An arginine near the end of the target's chain offers a binder a positive charge, a long stem to pack against and a backbone to hydrogen-bond with. The target is a DUF3263 domain-containing protein from an unclassified Rhodococcus, possibly just one domain of it, and the binder is an antibody Fv. However plausible, the structures and binding effects here are computed, not measured.

Target: MNDQEQRMIEYASQWMSYGGGDDEILAEFGLTPEQFYRRLLHLVSTPRVGGPNAKARGQLGRFSSKKVAAYATLRTAPIRR

Starting design: VH: EVQLVQSGPELKKPGASVKVSCKASGYNFTKGAINWVRQAPGQGLEWMGWILTKKGEPTYADDFKGRFVFSLDTSVSTAYLQISSLKAEDTAVYYCERIYIQYNWGQGTLVTVSS VL: DIQVTQSPSSLSASVGDRVTITCITSTDEDQEANWYQQKPGKVPKLLISGTSILEPGVPSRFSGSGSGTDFTLTISSLQPEDVATYYCLQDYFFPRTFGQGTKVEIK

In silico complex, binder last:
Amino acid sequence: MNDQEQRMIEYASQWMSYGGGDDEILAEFGLTPEQFYRRLLHLVSTPRVGGPNAKARGQLGRFSSKKVAAYATLRTAPIRR
Amino acid sequence: EVQLVQSGPELKKPGASVKVSCKASGYNFTKGAINWVRQAPGQGLEWMGWILTKKGEPTYADDFKGRFVFSLDTSVSTAYLQISSLKAEDTAVYYCERIYIQYNWGQGTLVTVSS
Amino acid sequence: DIQVTQSPSSLSASVGDRVTITCITSTDEDQEANWYQQKPGKVPKLLISGTSILEPGVPSRFSGSGSGTDFTLTISSLQPEDVATYYCLQDYFFPRTFGQGTKVEIK
Repeated sequence: MNDQEQRMIEYASQWMSYGGGDDEILAEFGLTPEQFYRRLLHLVSTPRVGGPNAKARGQLGRFSSKKVAAYATLRTAPIRR
Repeated sequence: EVQLVQSGPELKKPGASVKVSCKASGYNFTKGAINWVRQAPGQGLEWMGWILTKKGEPTYADDFKGRFVFSLDTSVSTAYLQISSLKAEDTAVYYCERIYIQYNWGQGTLVTVSS
Repeated sequence: DIQVTQSPSSLSASVGDRVTITCITSTDEDQEANWYQQKPGKVPKLLISGTSILEPGVPSRFSGSGSGTDFTLTISSLQPEDVATYYCLQDYFFPRTFGQGTKVEIK
């Protein structure tokens, strides 16, 4: 894993129990929240040297998958009041 | 619904300044960023940079560090692009684009710089 | 600096032809790419995000593929309304970078 990928995992791990640090993702990483969580889901889908253990990958994977689905729904939602 | 409405076309002489506005509606303006994108006549799209709308922190692409200034007025949900010391090569359509959850474009502002 | 190179710069094809546009980035790491369509006199329109995600309302003849630093936009059967310039955008790494564009015309 490179330095940016490591920062992403650390950031998600830090903020996951608070619902994520989504408001700052664009400033911190230059990614939309949907992009961030798509990339994070990919990073934790397989074991990597220096990466999180199996339990952490499972937690981050489920969290990221839910976030991707939520943002995809918000992006395509037809109803705004 | 999300809308970005830009100010009208500008005709300027070299050496003048211009300020393009981009008024946003239909979302929380303090979330995400406003991109500025340039398209010279017959040319491609160029990313100029963005401004994070929560803190008003601009970031410029290398070619746009100097005469180009991004700013905000959050009380009216408006982003601004100011270009100083206008040159003929600044003639272009300037777009604002919201990025966060959705990608919404303004209609573009033609700035023409000629003697 | 990140370079984003599209091929070809322009093409002319017949209605019904399969059209393929490629986009190569200069980054050292795997990324994703987006595809925009810009019809003459119009604002750009996002067609494909995240390399292969078809945006709502975009005809199914459009598809995106690729991996690493090589990406492809495919129009399976070119239609007259597809006359436009197509741009790939890399926004996975800072700074966000457009390709130079590919102009598509009908023979």

Binder residues are marked HC (heavy chain) or LC (light chain) and numbered sequentially along each chain. Unmarked residues are the target's. Each variant is built on the best design so far and compared with it.

## Variant 1

Does HC I101->V/LC D91->T do anything to binding?

Prediction: Yes, it weakens it. The shorter valine in CDR-H3 holds Y71 and L74 but loses R75, while the threonine in CDR-L3 preserves a hydrogen bond to Q35. LC R96 gains a hydrogen bond to the G30 backbone, but LC E32 loses its salt bridge with R38, which may matter more.

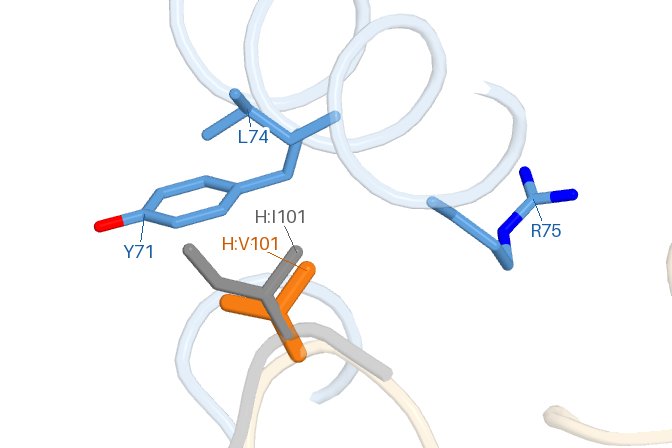
HC I101->V beside Y71, L74 and R75, with the old side chain gray, the new one orange and target residues blue. These views use one predicted model apiece and draw its polar contacts as dashes; the text goes by what most predictions agree on, which may be fewer bonds.

## Variant 2

Should LC F93->Y/LC R96->S be avoided?

Prediction: Yes, binding drops sharply. These CDR-L3 positions lose their light touches on R39 and G30, respectively, and LC E29 loses its hydrogen bond to N2. Such modest losses do not fully explain the drop.

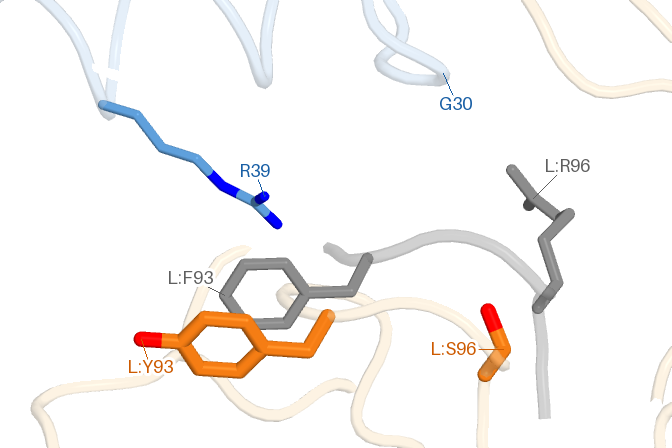
LC F93->Y/LC R96->S with G30 and R39.

## Variant 3

HC I99->T: keep or toss?

Prediction: Keep; binding improves, and this becomes the best design so far. The smaller, polar threonine in CDR-H3 grazes T32 as well as L26. The benefit may be indirect: LC E29 gains a salt bridge with R39, although LC I53 leaves R38.

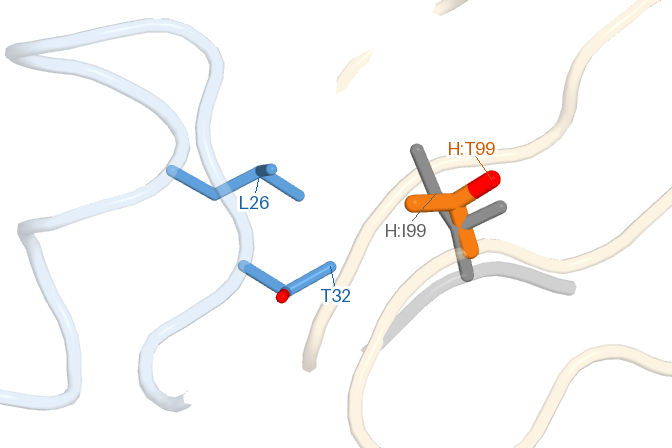
HC I99->T with L26 and T32.

## Variant 4

What is the expected outcome of HC I101->V/HC Q102->R?

Prediction: Probably unchanged binding, so neither is kept. Valine this time matches isoleucine's packing on Y71, L74 and R75. Arginine extends glutamine's backbone hydrogen bonding from R75 to L74 and A77, without evident benefit.

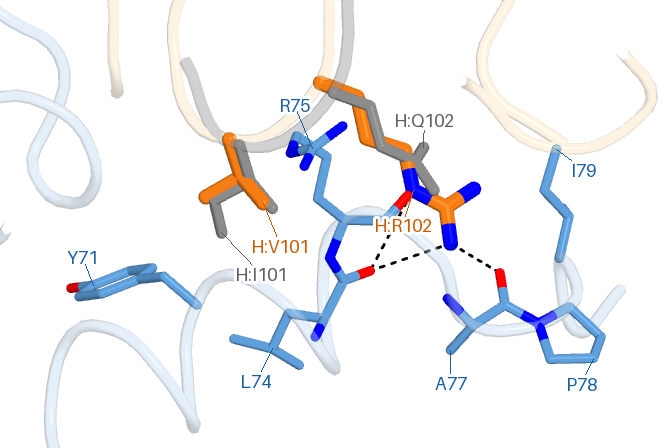
HC I101->V/HC Q102->R with Y71, L74, R75, A77 and I79.

## Variant 5

With HC Y100->D/LC E29->K, does the binder become less sticky?

Prediction: Yes, far less sticky. Aspartate gives up the CDR-H3 ring's packing on P33 and only brushes T32. The charge reversal in CDR-L1 removes the N2 hydrogen bond and R39 salt bridge, though it ends a like-charge encounter with E5. Either replacement could be responsible.

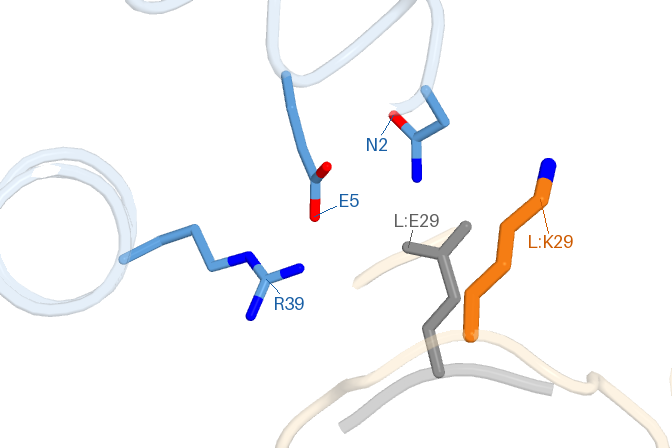
LC E29->K with N2, E5 and R39.

## Variant 6

Does HC Q102->R alone affect binding?

Prediction: Not really, it is neutral and is set aside. Arginine again bonds to the backbone of L74, R75 and A77 but loses glutamine's packing on I79, while LC I53 returns to R38. Extra hydrogen bonds need not pay, perhaps because they replace bonds to water.

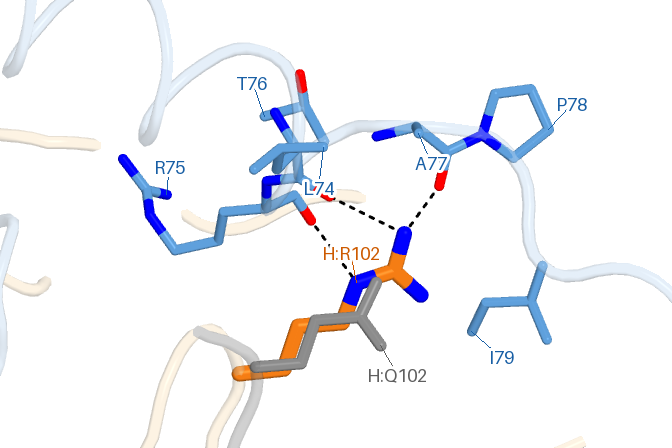
HC Q102->R with L74, R75, A77 and I79.

## Variant 7

Should HC G32->N/HC L52->E be avoided?

Prediction: Yes, binding falls steeply. Previously, the CDR-H1 glycine lay just against L26, and the CDR-H2 leucine packed on L26 and A27. Larger or more polar groups might disrupt that fit, but the variant cannot be placed reliably, so its contacts are unknown.

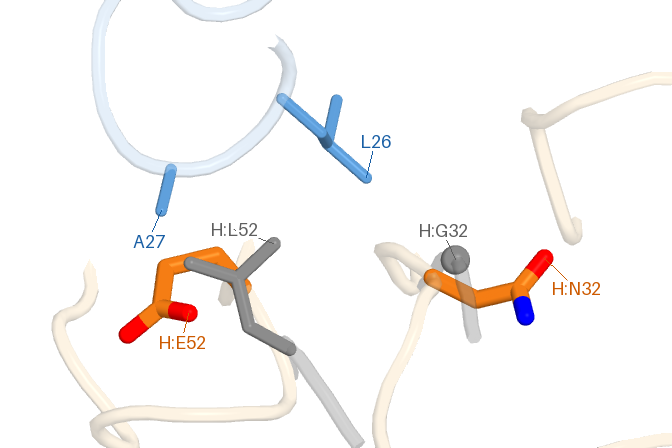
HC G32->N/HC L52->E with L26 and A27.

## Variant 8

HC L52->D/HC I101->V/HC Q102->R/LC P95->S: keep or toss?

Prediction: Keep; binding improves, and all four carry forward. Aspartate retains A27 but leaves L26, where HC A33 now packs. HC K55 gains packing on A27 and a salt bridge with E28, while LC E29 loses its contacts. Valine holds its patch, arginine bonds to the backbone as before, and LC position 95 still has no lasting contact.

The CDR-H3 pair was neutral earlier, which points toward the aspartate, the serine or the combination.

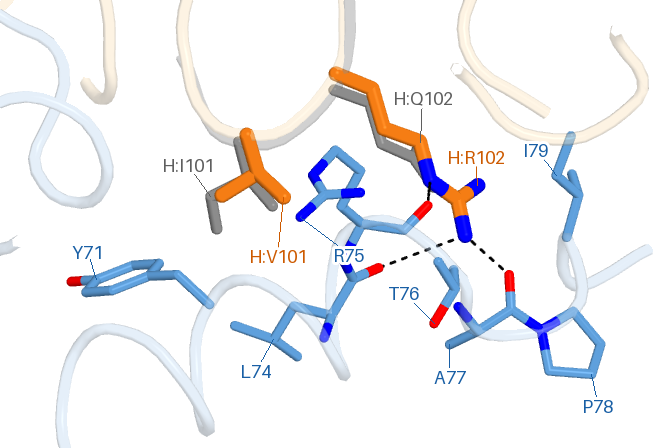
HC I101->V/HC Q102->R with Y71, L74, R75, A77 and I79.

## Variant 9

What is the expected outcome of HC Y100->E/LC D30->Q?

Prediction: Probably much diminished binding. Glutamate abandons P33 and merely skims T32. In CDR-L1, a backbone hydrogen bond to R39 is lost, while LC E55 gains a salt bridge with R75. Both variants with an acid at HC position 100 fare badly, suggesting the ring matters, though neither isolates it.

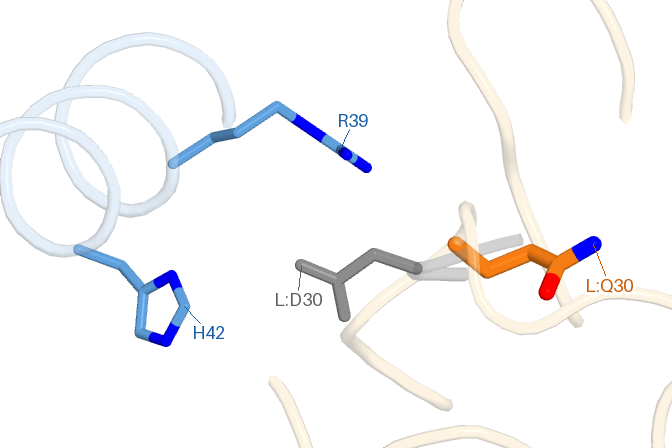
LC D30->Q with R39 and H42.

## Variant 10

With LC D30->W, does the binder become less sticky?

Prediction: No, about equally sticky, so aspartate stays. Tryptophan keeps the backbone hydrogen bond to R39 and adds packing on R39 and H42. LC E32 packs on R38, and LC E29 regains N2 but nears the like-charged E5. HC A33 leaves L26. These gains and losses may cancel.

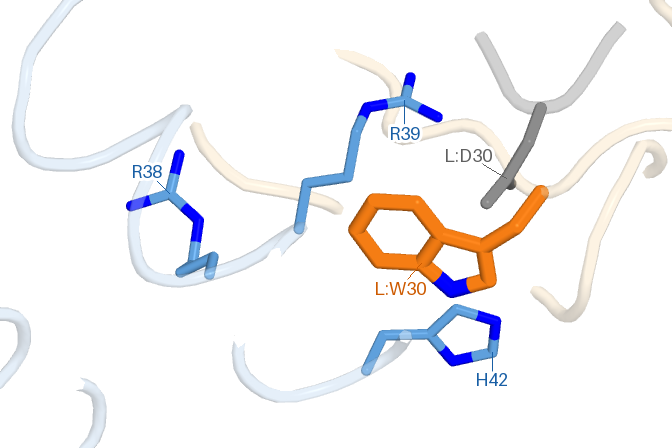
LC D30->W with R38, R39 and H42.

## Variant 11

Does HC R102->L do anything to binding?

Prediction: Yes, it weakens it. Leucine still packs on R75, but its side chain cannot hydrogen-bond to the backbone of L74, R75 or A77. A new salt bridge between LC E55 and R75 does not compensate. Since glutamine and arginine performed alike, this spot seems to want a hydrogen-bond donor rather than a charge.

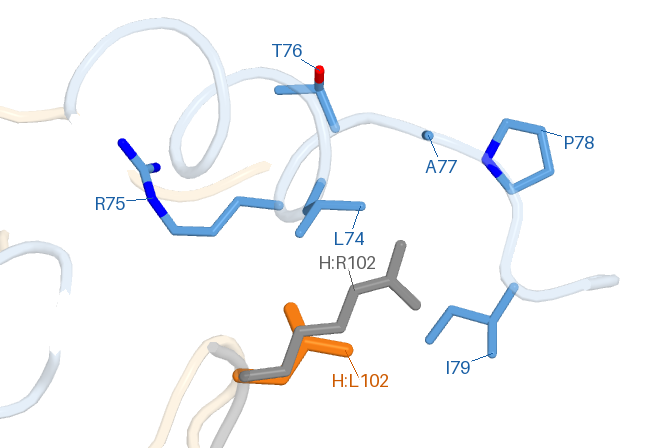
HC R102->L with L74, R75 and A77.

## Variant 12

Should LC T51->N/LC D91->T be avoided?

Prediction: No, it boosts binding, and both carry forward. Position 51 in CDR-L2 has no stable contact either way, and LC position 91 trades its Q35 hydrogen bond for a faint touch. LC E29 regains N2 while nearing E5, and LC I53 leaves R38. These contacts do not explain the gain.

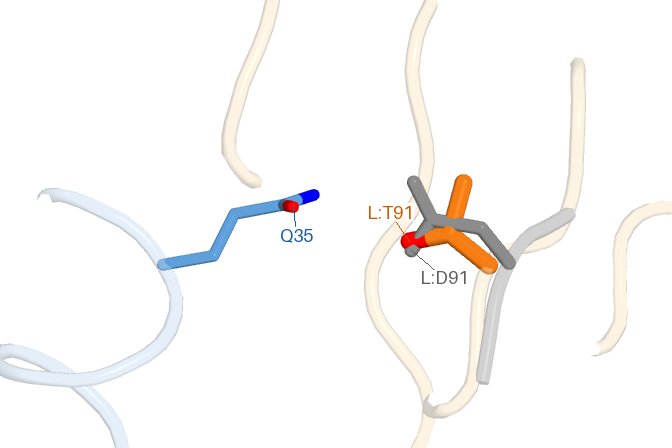
LC D91->T with Q35.

## Variant 13

HC D52->E/HC Y100->F/LC E32->D/LC Y92->F: keep or toss?

Prediction: Toss; binding worsens. The HC replacements preserve packing on A27 and P33. In CDR-L1, the shorter aspartate still bonds to Q35 but loses the R38 salt bridge. In CDR-L3, phenylalanine lacks tyrosine's hydroxyl, loses the N2 hydrogen bond and loosens from R39. The LC replacements are therefore the likelier causes.

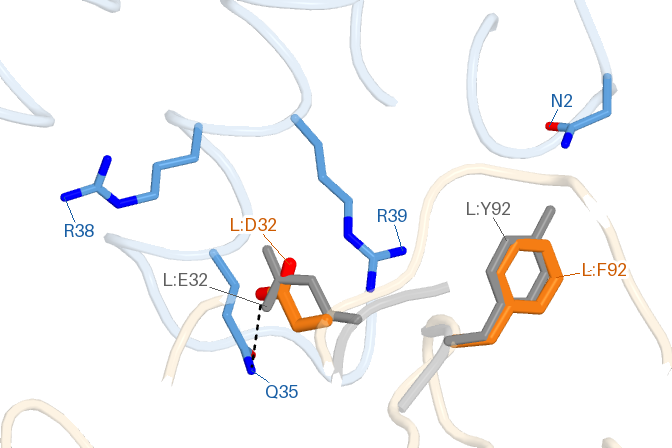
LC E32->D/LC Y92->F with N2, Q35, R38 and R39.

## Variant 14

What is the expected outcome of LC E32->H?

Prediction: Probably far weaker binding. Histidine packs on R39 but forfeits both the Q35 hydrogen bond and the R38 salt bridge. This lone replacement suggests that a long, negative side chain suits the arginine-bearing helix.

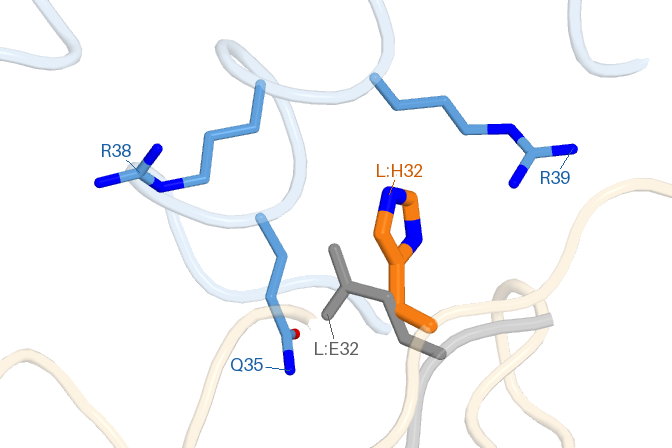
LC E32->H with Q35, R38 and R39.

## Variant 15

With LC R96->Y, does the binder become less sticky?

Prediction: Yes, less sticky. Tyrosine preserves the hydrogen bond to the G30 backbone, and LC E29 even moves away from E5, so the contacts leave the loss unexplained. Arginine's charge or flexibility may matter.

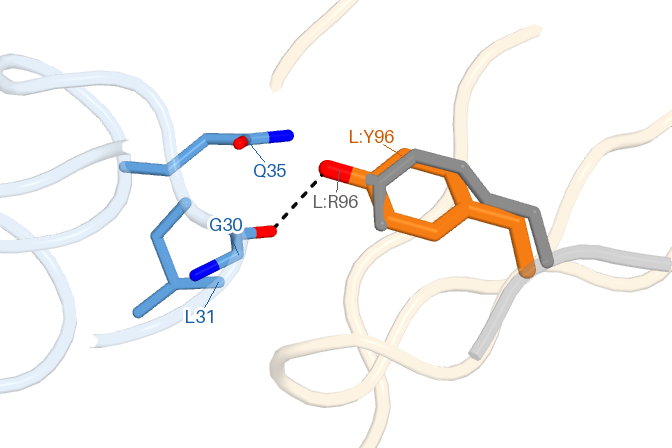
LC R96->Y with G30, L31 and Q35.

## Variant 16

Does LC G50->P do anything to binding?

Prediction: Yes, it weakens it. Proline in CDR-L2 packs on R38, which glycine only grazed. LC I53 also packs there, and LC S49 gains a backbone hydrogen bond to R75. However, LC E32 loses its bonds to Q35 and R38, suggesting that the new packing displaces a more valuable interaction.

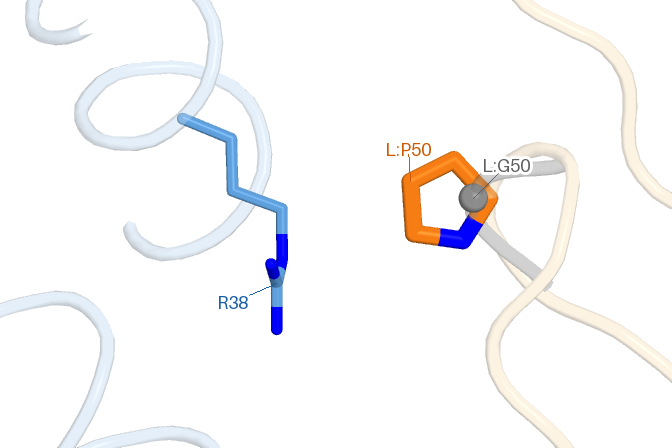
LC G50->P with R38.

## What the target wants

The best design overall is variant 12, which carries HC L52->D/HC I99->T/HC I101->V/HC Q102->R/LC T51->N/LC D91->T/LC P95->S. Its interface is modelled with confidence, and it is predicted to bind far better than the start.

Final design: VH: EVQLVQSGPELKKPGASVKVSCKASGYNFTKGAINWVRQAPGQGLEWMGWIDTKKGEPTYADDFKGRFVFSLDTSVSTAYLQISSLKAEDTAVYYCERTYVRYNWGQGTLVTVSS VL: DIQVTQSPSSLSASVGDRVTITCITSTDEDQEANWYQQKPGKVPKLLISGNSILEPGVPSRFSGSGSGTDFTLTISSLQPEDVATYYCLQTYFFSRTFGQGTKVEIK

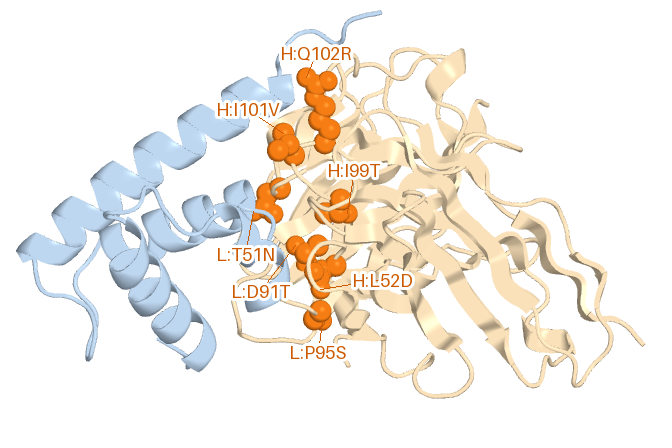
The final complex, with the target pale blue, the binder pale orange and side chains that differ from the start as orange spheres.

The predictions favor glutamate at LC position 32, reaching both Q35 and R38. Around R75, they favor a branched hydrophobic residue at HC position 101 against Y71 and L74, and glutamine or arginine at HC position 102 to bond with the backbone. They also favor threonine over isoleucine at HC position 99, and arginine at LC position 96 facing G30.

Less directly, they support rings at HC Y100 on P33, LC Y92 between N2 and R39, and LC F93, which finally nestles among Q4, M8, F29, L31 and R39. Other modelled contacts go untested: HC W50 and LC F94 pack around G30, while HC K31, HC K54 and HC K55 pair with the acidic D23, E24 and E28.

The predictions argue against acids at HC position 100, a purely hydrophobic side chain at HC position 102, and above all any change that pulls LC E32 away from R38.